The target is a primase-helicase zinc-binding domain-containing protein from Enterobacteriaceae.

Target sequence (residues unprefixed): MANFFTELNNYIKQNPIDYMDDFGIEILENQSQPCPICGGEDRFNWRSTGEHANTGHCRNGDGHDGRNELQPLYIITKKTGLLLKDIGARIGFNKSDKWCNPNHIYMRSTPKKSMKF

Starting antibody Fv (heavy chain H:, light chain L:, each numbered sequentially): VH: QVQLVQSGAEVKETGESLNISCKVSGNSITSNWISWVRQMPGNGLEWMGRIHARFSLINYRPSFQGHVTISADKSTSTAYLQWRSLKASDTAMYYCARFGPEVTPDSYKDLGFDIWGQGTMVTVSS VL: EIVMTQSPLTLPVTPGAPASISCRSSQSLEYSEDDYDLDWYLQKPGQSPQLLIYLASNRASGVPDRFSGSGSGTDFTLKISRVEAEDVGVYYCMQSDKEYDFGQGTRLEIK

This is the structural model for those sequences.
Amino acid sequence: MANFFTELNNYIKQNPIDYMDDFGIEILENQSQPCPICGGEDRFNWRSTGEHANTGHCRNGDGHDGRNELQPLYIITKKTGLLLKDIGARIGFNKSDKWCNPNHIYMRSTPKKSMKF
Amino acid sequence: QVQLVQSGAEVKETGESLNISCKVSGNSITSNWISWVRQMPGNGLEWMGRIHARFSLINYRPSFQGHVTISADKSTSTAYLQWRSLKASDTAMYYCARFGPEVTPDSYKDLGFDIWGQGTMVTVSS
Amino acid sequence: EIVMTQSPLTLPVTPGAPASISCRSSQSLEYSEDDYDLDWYLQKPGQSPQLLIYLASNRASGVPDRFSGSGSGTDFTLKISRVEAEDVGVYYCMQSDKEYDFGQGTRLEIK
Repeated sequence: MANFFTELNNYIKQNPIDYMDDFGIEILENQSQPCPICGGEDRFNWRSTGEHANTGHCRNGDGHDGRNELQPLYIITKKTGLLLKDIGARIGFNKSDKWCNPNHIYMRSTPKKSMKF
Repeated sequence: QVQLVQSGAEVKETGESLNISCKVSGNSITSNWISWVRQMPGNGLEWMGRIHARFSLINYRPSFQGHVTISADKSTSTAYLQWRSLKASDTAMYYCARFGPEVTPDSYKDLGFDIWGQGTMVTVSS
Repeated sequence: EIVMTQSPLTLPVTPGAPASISCRSSQSLEYSEDDYDLDWYLQKPGQSPQLLIYLASNRASGVPDRFSGSGSGTDFTLKISRVEAEDVGVYYCMQSDKEYDFGQGTRLEIK
């Protein structure tokens, strides 16, 4: 595999808060919150700057395969169970899947054309 | 571990309705793609459709569109396959299966149907 | 719809001998660079199917290393280096991109 996971994760990190919101995952900048994966009240913080920018940090590593630093794509996949193809298609990273008889809820109604890149 | 437990075997007559179930345990159905797969007697496997309950995403193979309904109940973590009017040709084994990613902090893989229910035999007499 | 064609449809094998099953797709299964959307499943008698190989060549957890998958594009092969009695069943290839088309199956039998 040609690092599809890494490329998709980096694509998400170009606009991580908005992309995470597309999957129903609310990130609260500059304040503690419940971990999107393991819950709690305030064990999760988003990092917007620094060496670990655009990742989450959860104090409960036991809830995430022994890791406290959480990549956005890891959070999305653990929370939702969506496949890489589904995630990529939903946010425009790869070509839209043309599943038979789509219910149109699967497709976004508005393209992400205003995001800076 | 994620497990899929299906409802029991059904013996029905043509024209009756039927709803069979697939309960997801280990995590919530809202964290899984659940598919239904048909196997007619003496035949191979045939994907029917899938559902992701969190986003209300449902896809059908065209030959099954309009003939069955796939649904889920998030509160009971259960997926359903439903017929409004059974035909003799609906006699088959029906499996639910999870199409799963395998995810660690350092890697992510789209595996395939890595978890299967035990199957529900549906027999429809005319 | 992608037509998945398996050969042979029935494969009698002497215990301990190698086995090889072919799967051909009507379209290329390359999803992205070097990724092929092709799975292999085994359904043992009286059991639910089980995943053996995903993305053409990766063994699923718990699958013995005598099972191997290879291929690219439209031609794929499942090999069993030494067939054991517990390997009896029907082997299915499946394209895993969309609509999940299965091959018609290869029944492996001990002769």

All structures and binding effects here are computed predictions, not measurements.

Problem: H:R54 hydrogen-bonds to the K79 backbone, close to that lysine's positive charge, H:F55 rests against F23, T80 and L82, and L:D35 has no steady partner. What do H:R54Q, H:F55L and L:D35V do?

Solution: This candidate is predicted to destabilize the complex greatly. No reliable binding arrangement emerges, so contacts cannot explain why. The starting design remains the parent, the best design so far.

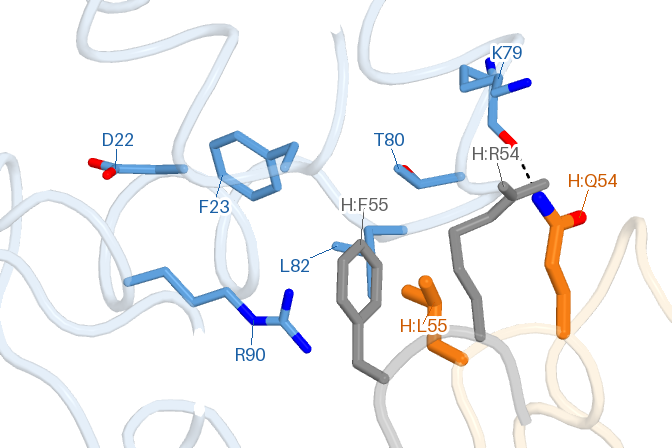
H:F55L and H:R54Q, with old side chains gray, new ones orange, and target residues including F23, K79 and L82 blue. These views use one predicted model apiece and draw its polar contacts as dashes; the text follows the consensus of the predictions, so the two can differ.

Problem: H:P101, in the third heavy-chain loop, touches G81 and L83. What follows from H:P101F?

Solution: The substitution is predicted to stabilize the complex and is carried forward. Phenylalanine keeps both partners and reaches T77, while the binder shifts position. The larger ring probably covers this largely nonpolar patch more fully.

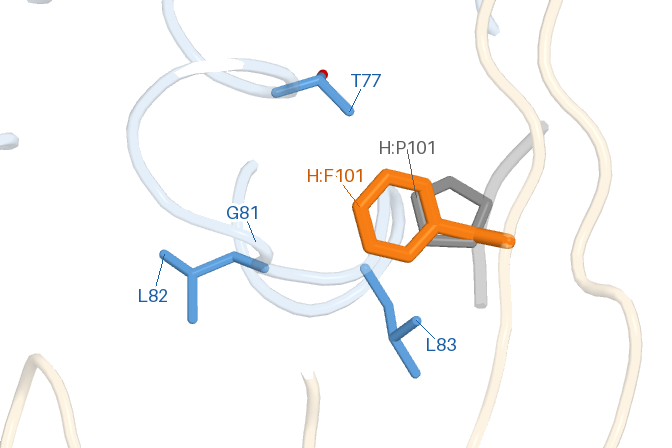
H:P101F beside T77, G81, L82 and L83.

Problem: H:W33 touches L83 and hydrogen-bonds to D86, H:H52 bonds to the T80 and G81 backbone, and L:S32 lacks steady contacts. How do H:W33Y, H:H52F and L:S32D fare?

Solution: Together they are predicted to stabilize the complex, giving a new parent. H:Y33 keeps the D86 bond, adding L82 packing and a bond to the L83 backbone. H:F52 lies on G81 and L82 without histidine's bonds, and L:D32 bonds to the F4 backbone. The new bonds may help, though no substitution is isolated.

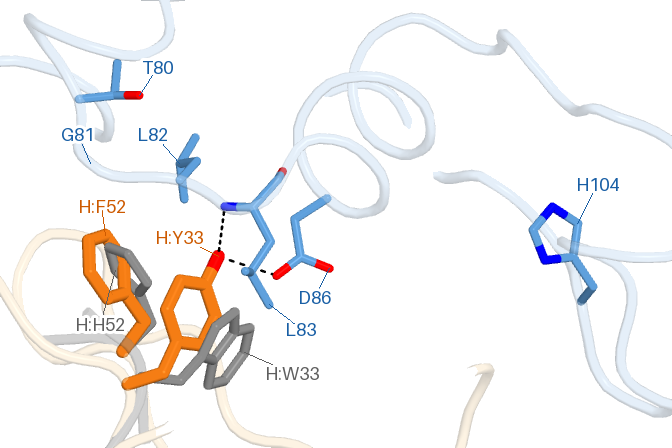
H:W33Y and H:H52F near G81, L82, L83 and D86.

Problem: H:L57, in the second heavy-chain loop, only grazes L82. What does H:L57Y change?

Solution: It is predicted to destabilize the complex and is dropped. Tyrosine packs against L82 and hydrogen-bonds to R90, so the contacts do not explain the loss.

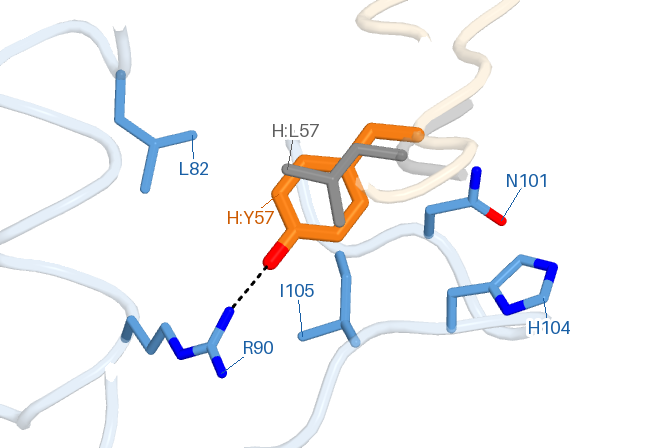
H:L57Y near L82 and R90.

Problem: H:F52 covers G81 and L82, H:Y108 contacts F5, T77, L83 and L84, and L:D32 bonds to the F4 backbone. What about H:F52H, H:Y108A and L:D32I?

Solution: The combination is predicted to destabilize the complex greatly, so the parent stays. Histidine regains a G81 backbone bond and isoleucine meets F4 and F93. Alanine loses T77, L83 and tyrosine's bond to the L84 backbone, plausibly part of the cost.

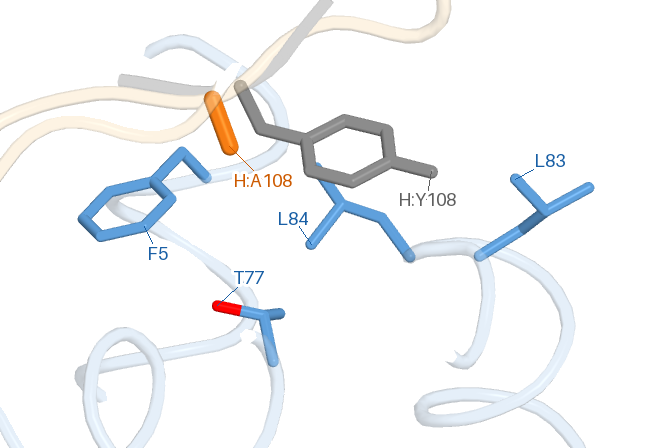
H:Y108A among F5, T77, L83 and L84.

Problem: H:R54 bonds to the K79 and T80 backbone, H:V103 touches Y74, T77 and K78, and L:D32 contacts N3 and F4. What comes of H:R54K, H:V103I and L:D32F?

Solution: This candidate is predicted to stabilize the complex and becomes the parent. Lysine keeps the K79 bond, isoleucine trades K78 for F5, and phenylalanine spreads across N3, F4, E7 and Y106. H:D110 also gains a salt bridge to K85. Better nonpolar packing may contribute.

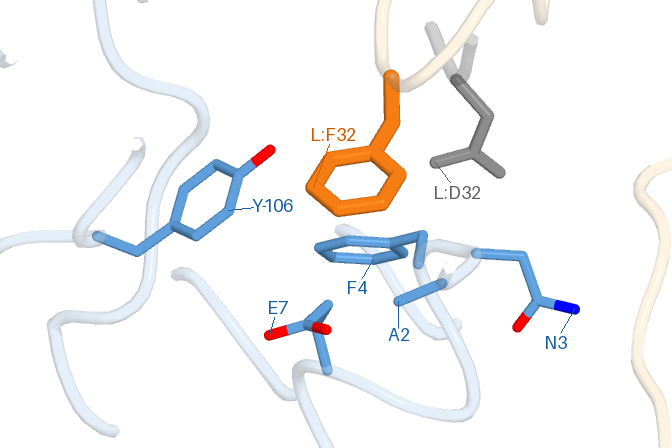
L:D32F near N3, F4, E7 and Y106, with the old binder overlaid on the new pose.

Problem: H:E102 has no steady partner, L:Y31 touches F4 and K85, and L:F32 spans N3, F4, E7 and Y106. How do H:E102Y, L:Y31F and L:F32D compare?

Solution: Predicted stability is about the same, and the parent stays. H:Y102 finds no partner, L:F31 keeps its packing, and L:D32 bonds to the F4 backbone again, perhaps offsetting the lost ring.

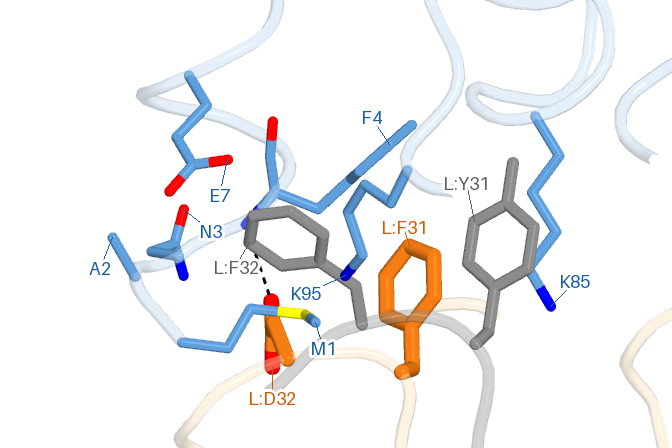
L:F32D and L:Y31F near N3, F4, E7 and K85.

Problem: L:Y31, in the first light-chain loop, lies against F4 and K85. What does L:Y31F do alone?

Solution: It is predicted to leave stability essentially unchanged and is not adopted. Both contacts persist, suggesting that the hydroxyl is dispensable.

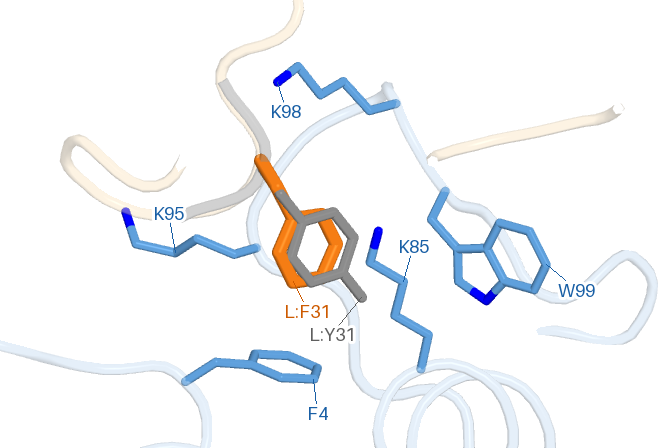
L:Y31F beside F4 and K85.

Problem: H:D110 forms a salt bridge with K85, L:Y31 touches F4 and K85, and L:Y100 brushes L83. What happens with H:D110E, L:Y31F and L:Y100N?

Solution: They are predicted to destabilize the complex and are discarded. Glutamate keeps the bridge, phenylalanine keeps its packing, and asparagine makes no steady contact. Since L:Y31F alone is neutral, the longer acid or the lost L:Y100 ring is the likelier cause.

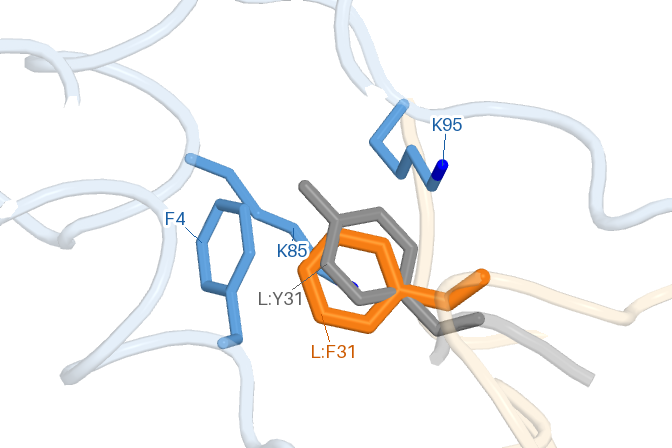
L:Y31F with F4, K85 and K95.

Problem: H:Y33 engages L82, L83 and D86, H:P105 sits against D65, R67 and Y74, and L:F32 covers the patch around F4. What results from H:Y33W, H:P105Q and L:F32S?

Solution: A large destabilization is predicted, and the parent stands. Tryptophan loses L82 and the L83 backbone bond, and serine merely skims M1 and N3. These losses may outweigh glutamine's new bond to the E69 backbone.

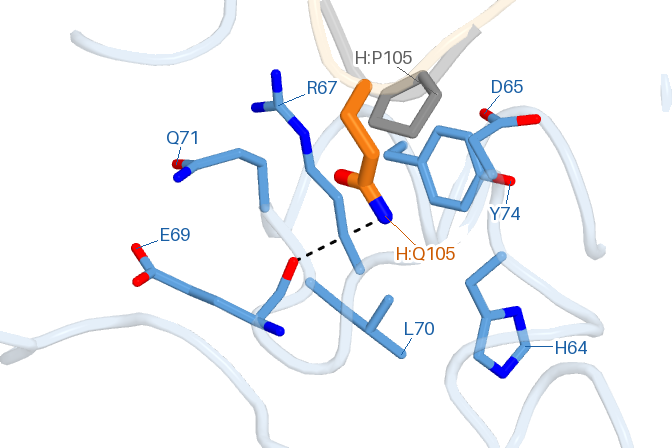
H:P105Q near D65, R67, E69 and Y74.

Problem: H:E102, in the third heavy-chain loop, makes no lasting contact. Does H:E102Y alone matter?

Solution: The complex is predicted to be about as stable, so the parent is retained. Tyrosine also finds no steady partner, probably because this position points away from the target.

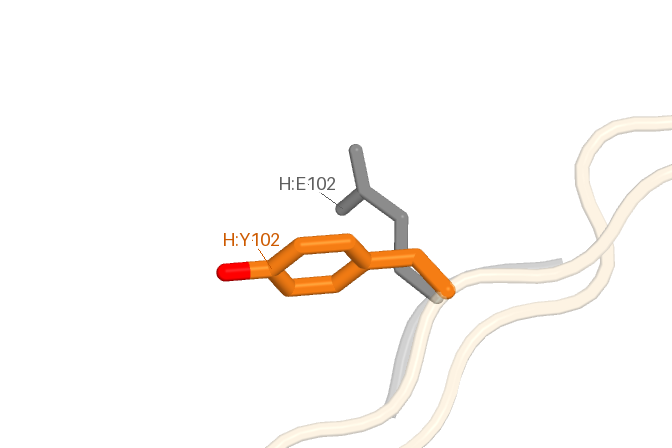
H:E102Y, with no target residue close enough to draw.

Problem: H:K54 bonds to the K79 backbone, L:Y31 meets F4 and K85, and L:E33 touches A2. What do H:K54R, L:Y31M and L:E33M bring?

Solution: Little change in stability is predicted, and none is kept. Arginine adds a T80 backbone bond, while both methionines make little or no contact. Either these light-chain contacts matter little or the effects cancel.

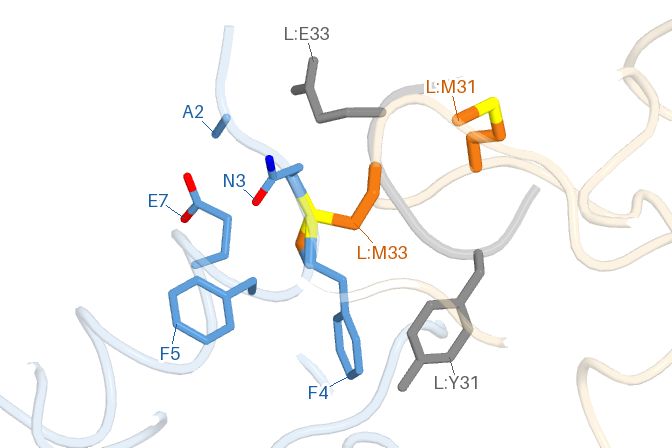
L:Y31M and L:E33M near A2 and F4, with the old binder overlaid on the new pose.

Problem: H:F55 contacts T80, L82, M115 and F117, H:L57 touches M115, and L:D37 pairs with K85. How do H:F55Y, H:L57P and L:D37I turn out?

Solution: This candidate is predicted to destabilize the complex and is set aside. Tyrosine preserves the ring's contacts, but proline loses M115, and K85 loses its bridges to both L:D37 and L:D97. Leaving that charge less compensated is a likely cost.

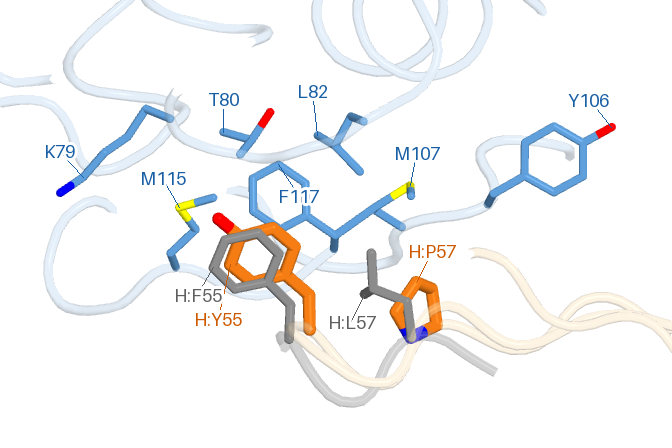
H:F55Y and H:L57P near T80, L82, M115 and F117.

Problem: H:I103 nestles against F5, Y74 and T77, H:S107 grazes F5, and H:D110 pairs with K85. What follows from H:I103T, H:S107R and H:D110N?

Solution: They are predicted to destabilize the complex greatly, leaving the parent in place. Threonine retains only Y74, arginine hardly reaches F5, and neutral asparagine cannot form the salt bridge. Lost packing and lost charge pairing may both contribute.

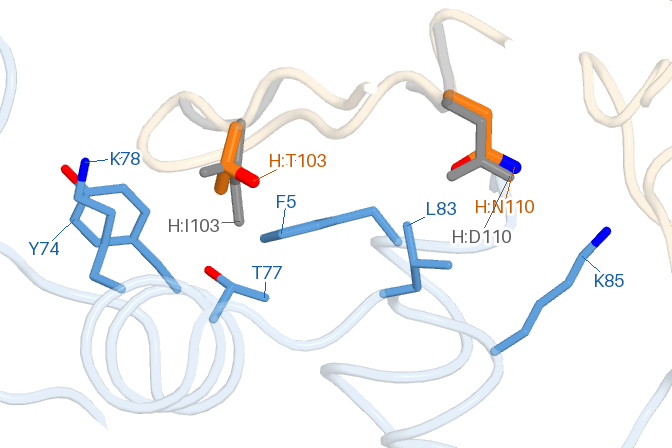
H:I103T and H:D110N with F5, Y74, T77 and K85.

Problem: H:F55 lies on the patch around L82 and M115, while L:Y31 and L:F32 both touch F4. What about H:F55R, L:Y31H and L:F32Q?

Solution: The prediction is strong destabilization, and the parent remains. No trustworthy pose is available to inspect, but more polar side chains probably suit these hydrophobic patches poorly.

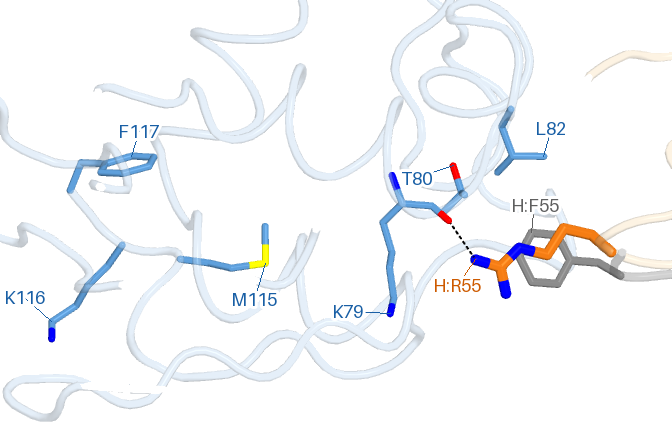
H:F55R near T80, L82, M115 and F117.

Problem: H:F52 covers G81 and L82, H:K54 bonds to the K79 backbone, and H:Y108 touches F5 and bonds to the L84 backbone. How do H:F52Q, H:K54S and H:Y108L fare?

Solution: The set is predicted to destabilize the complex greatly and is dropped. Glutamine bonds to the T80 backbone, serine loses contact, and leucine meets T77, L83 and L84 but not F5. The missing K79 and L84 bonds may contribute.

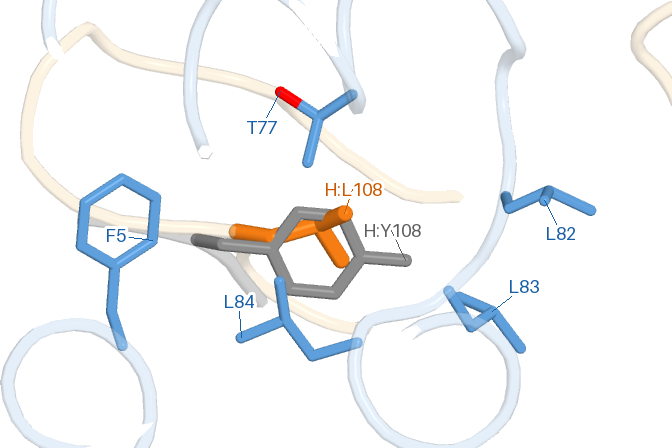
H:Y108L among F5, T77, L83 and L84.

Problem: H:S107 brushes F5, H:Y108 engages F5 and L84, and L:Y31 rests on F4 and K85. What do H:S107L, H:Y108Q and L:Y31F do?

Solution: They are predicted to destabilize the complex, so the parent stays. Leucine and phenylalanine match their predecessors' contacts. Glutamine keeps the L84 backbone bond but trades F5 for L83, suggesting that tyrosine's ring matters alongside its hydrogen bond.

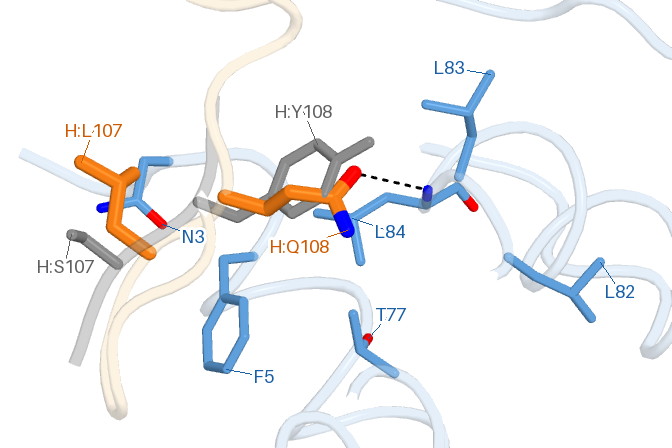
H:Y108Q and H:S107L near F5, L83 and L84.

The best design carries H:W33Y, H:H52F, H:R54K, H:P101F, H:V103I and L:S32F, and is predicted to form a far more stable complex than the starting antibody. Its sequence: VH: QVQLVQSGAEVKETGESLNISCKVSGNSITSNYISWVRQMPGNGLEWMGRIFAKFSLINYRPSFQGHVTISADKSTSTAYLQWRSLKASDTAMYYCARFGFEITPDSYKDLGFDIWGQGTMVTVSS VL: EIVMTQSPLTLPVTPGAPASISCRSSQSLEYFEDDYDLDWYLQKPGQSPQLLIYLASNRASGVPDRFSGSGSGTDFTLKISRVEAEDVGVYYCMQSDKEYDFGQGTRLEIK

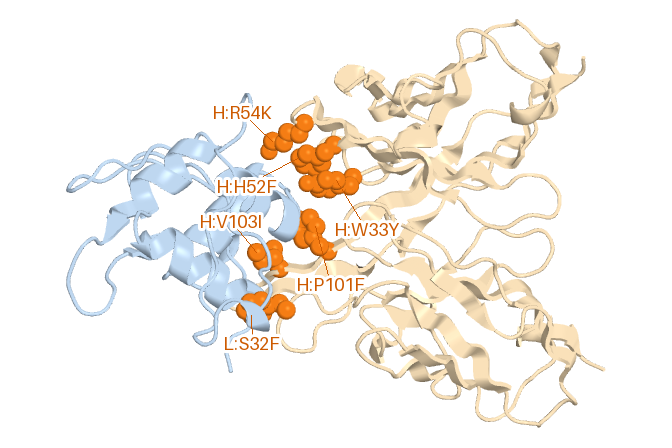
The final complex, with the target pale blue, the binder pale orange and substituted side chains as orange spheres.

The predictions favor aromatic cover over the target's T77 to L84 stretch, supplied by H:Y33, H:F52, H:F55, H:F101 and H:Y108, with hydrophobic H:I103 against F5 and Y74. Only H:F101 shows its benefit in isolation; the other preferences are inferred from combined substitutions. Tyrosine appears to suit H:33 and H:108 because it both packs and bonds to the target's backbone. The models also favor acids around K85 (H:D110, L:D37 and L:D97). L:32 accepts phenylalanine or aspartate, H:54 lysine or arginine, and L:31 and H:102 tolerate some change.

The predictions argue against removing the acids around K85, stripping the ring from H:108, or replacing hydrophobic packing residues with polar ones. They also disfavor tyrosine at H:57, where added contacts come with a less stable modeled complex.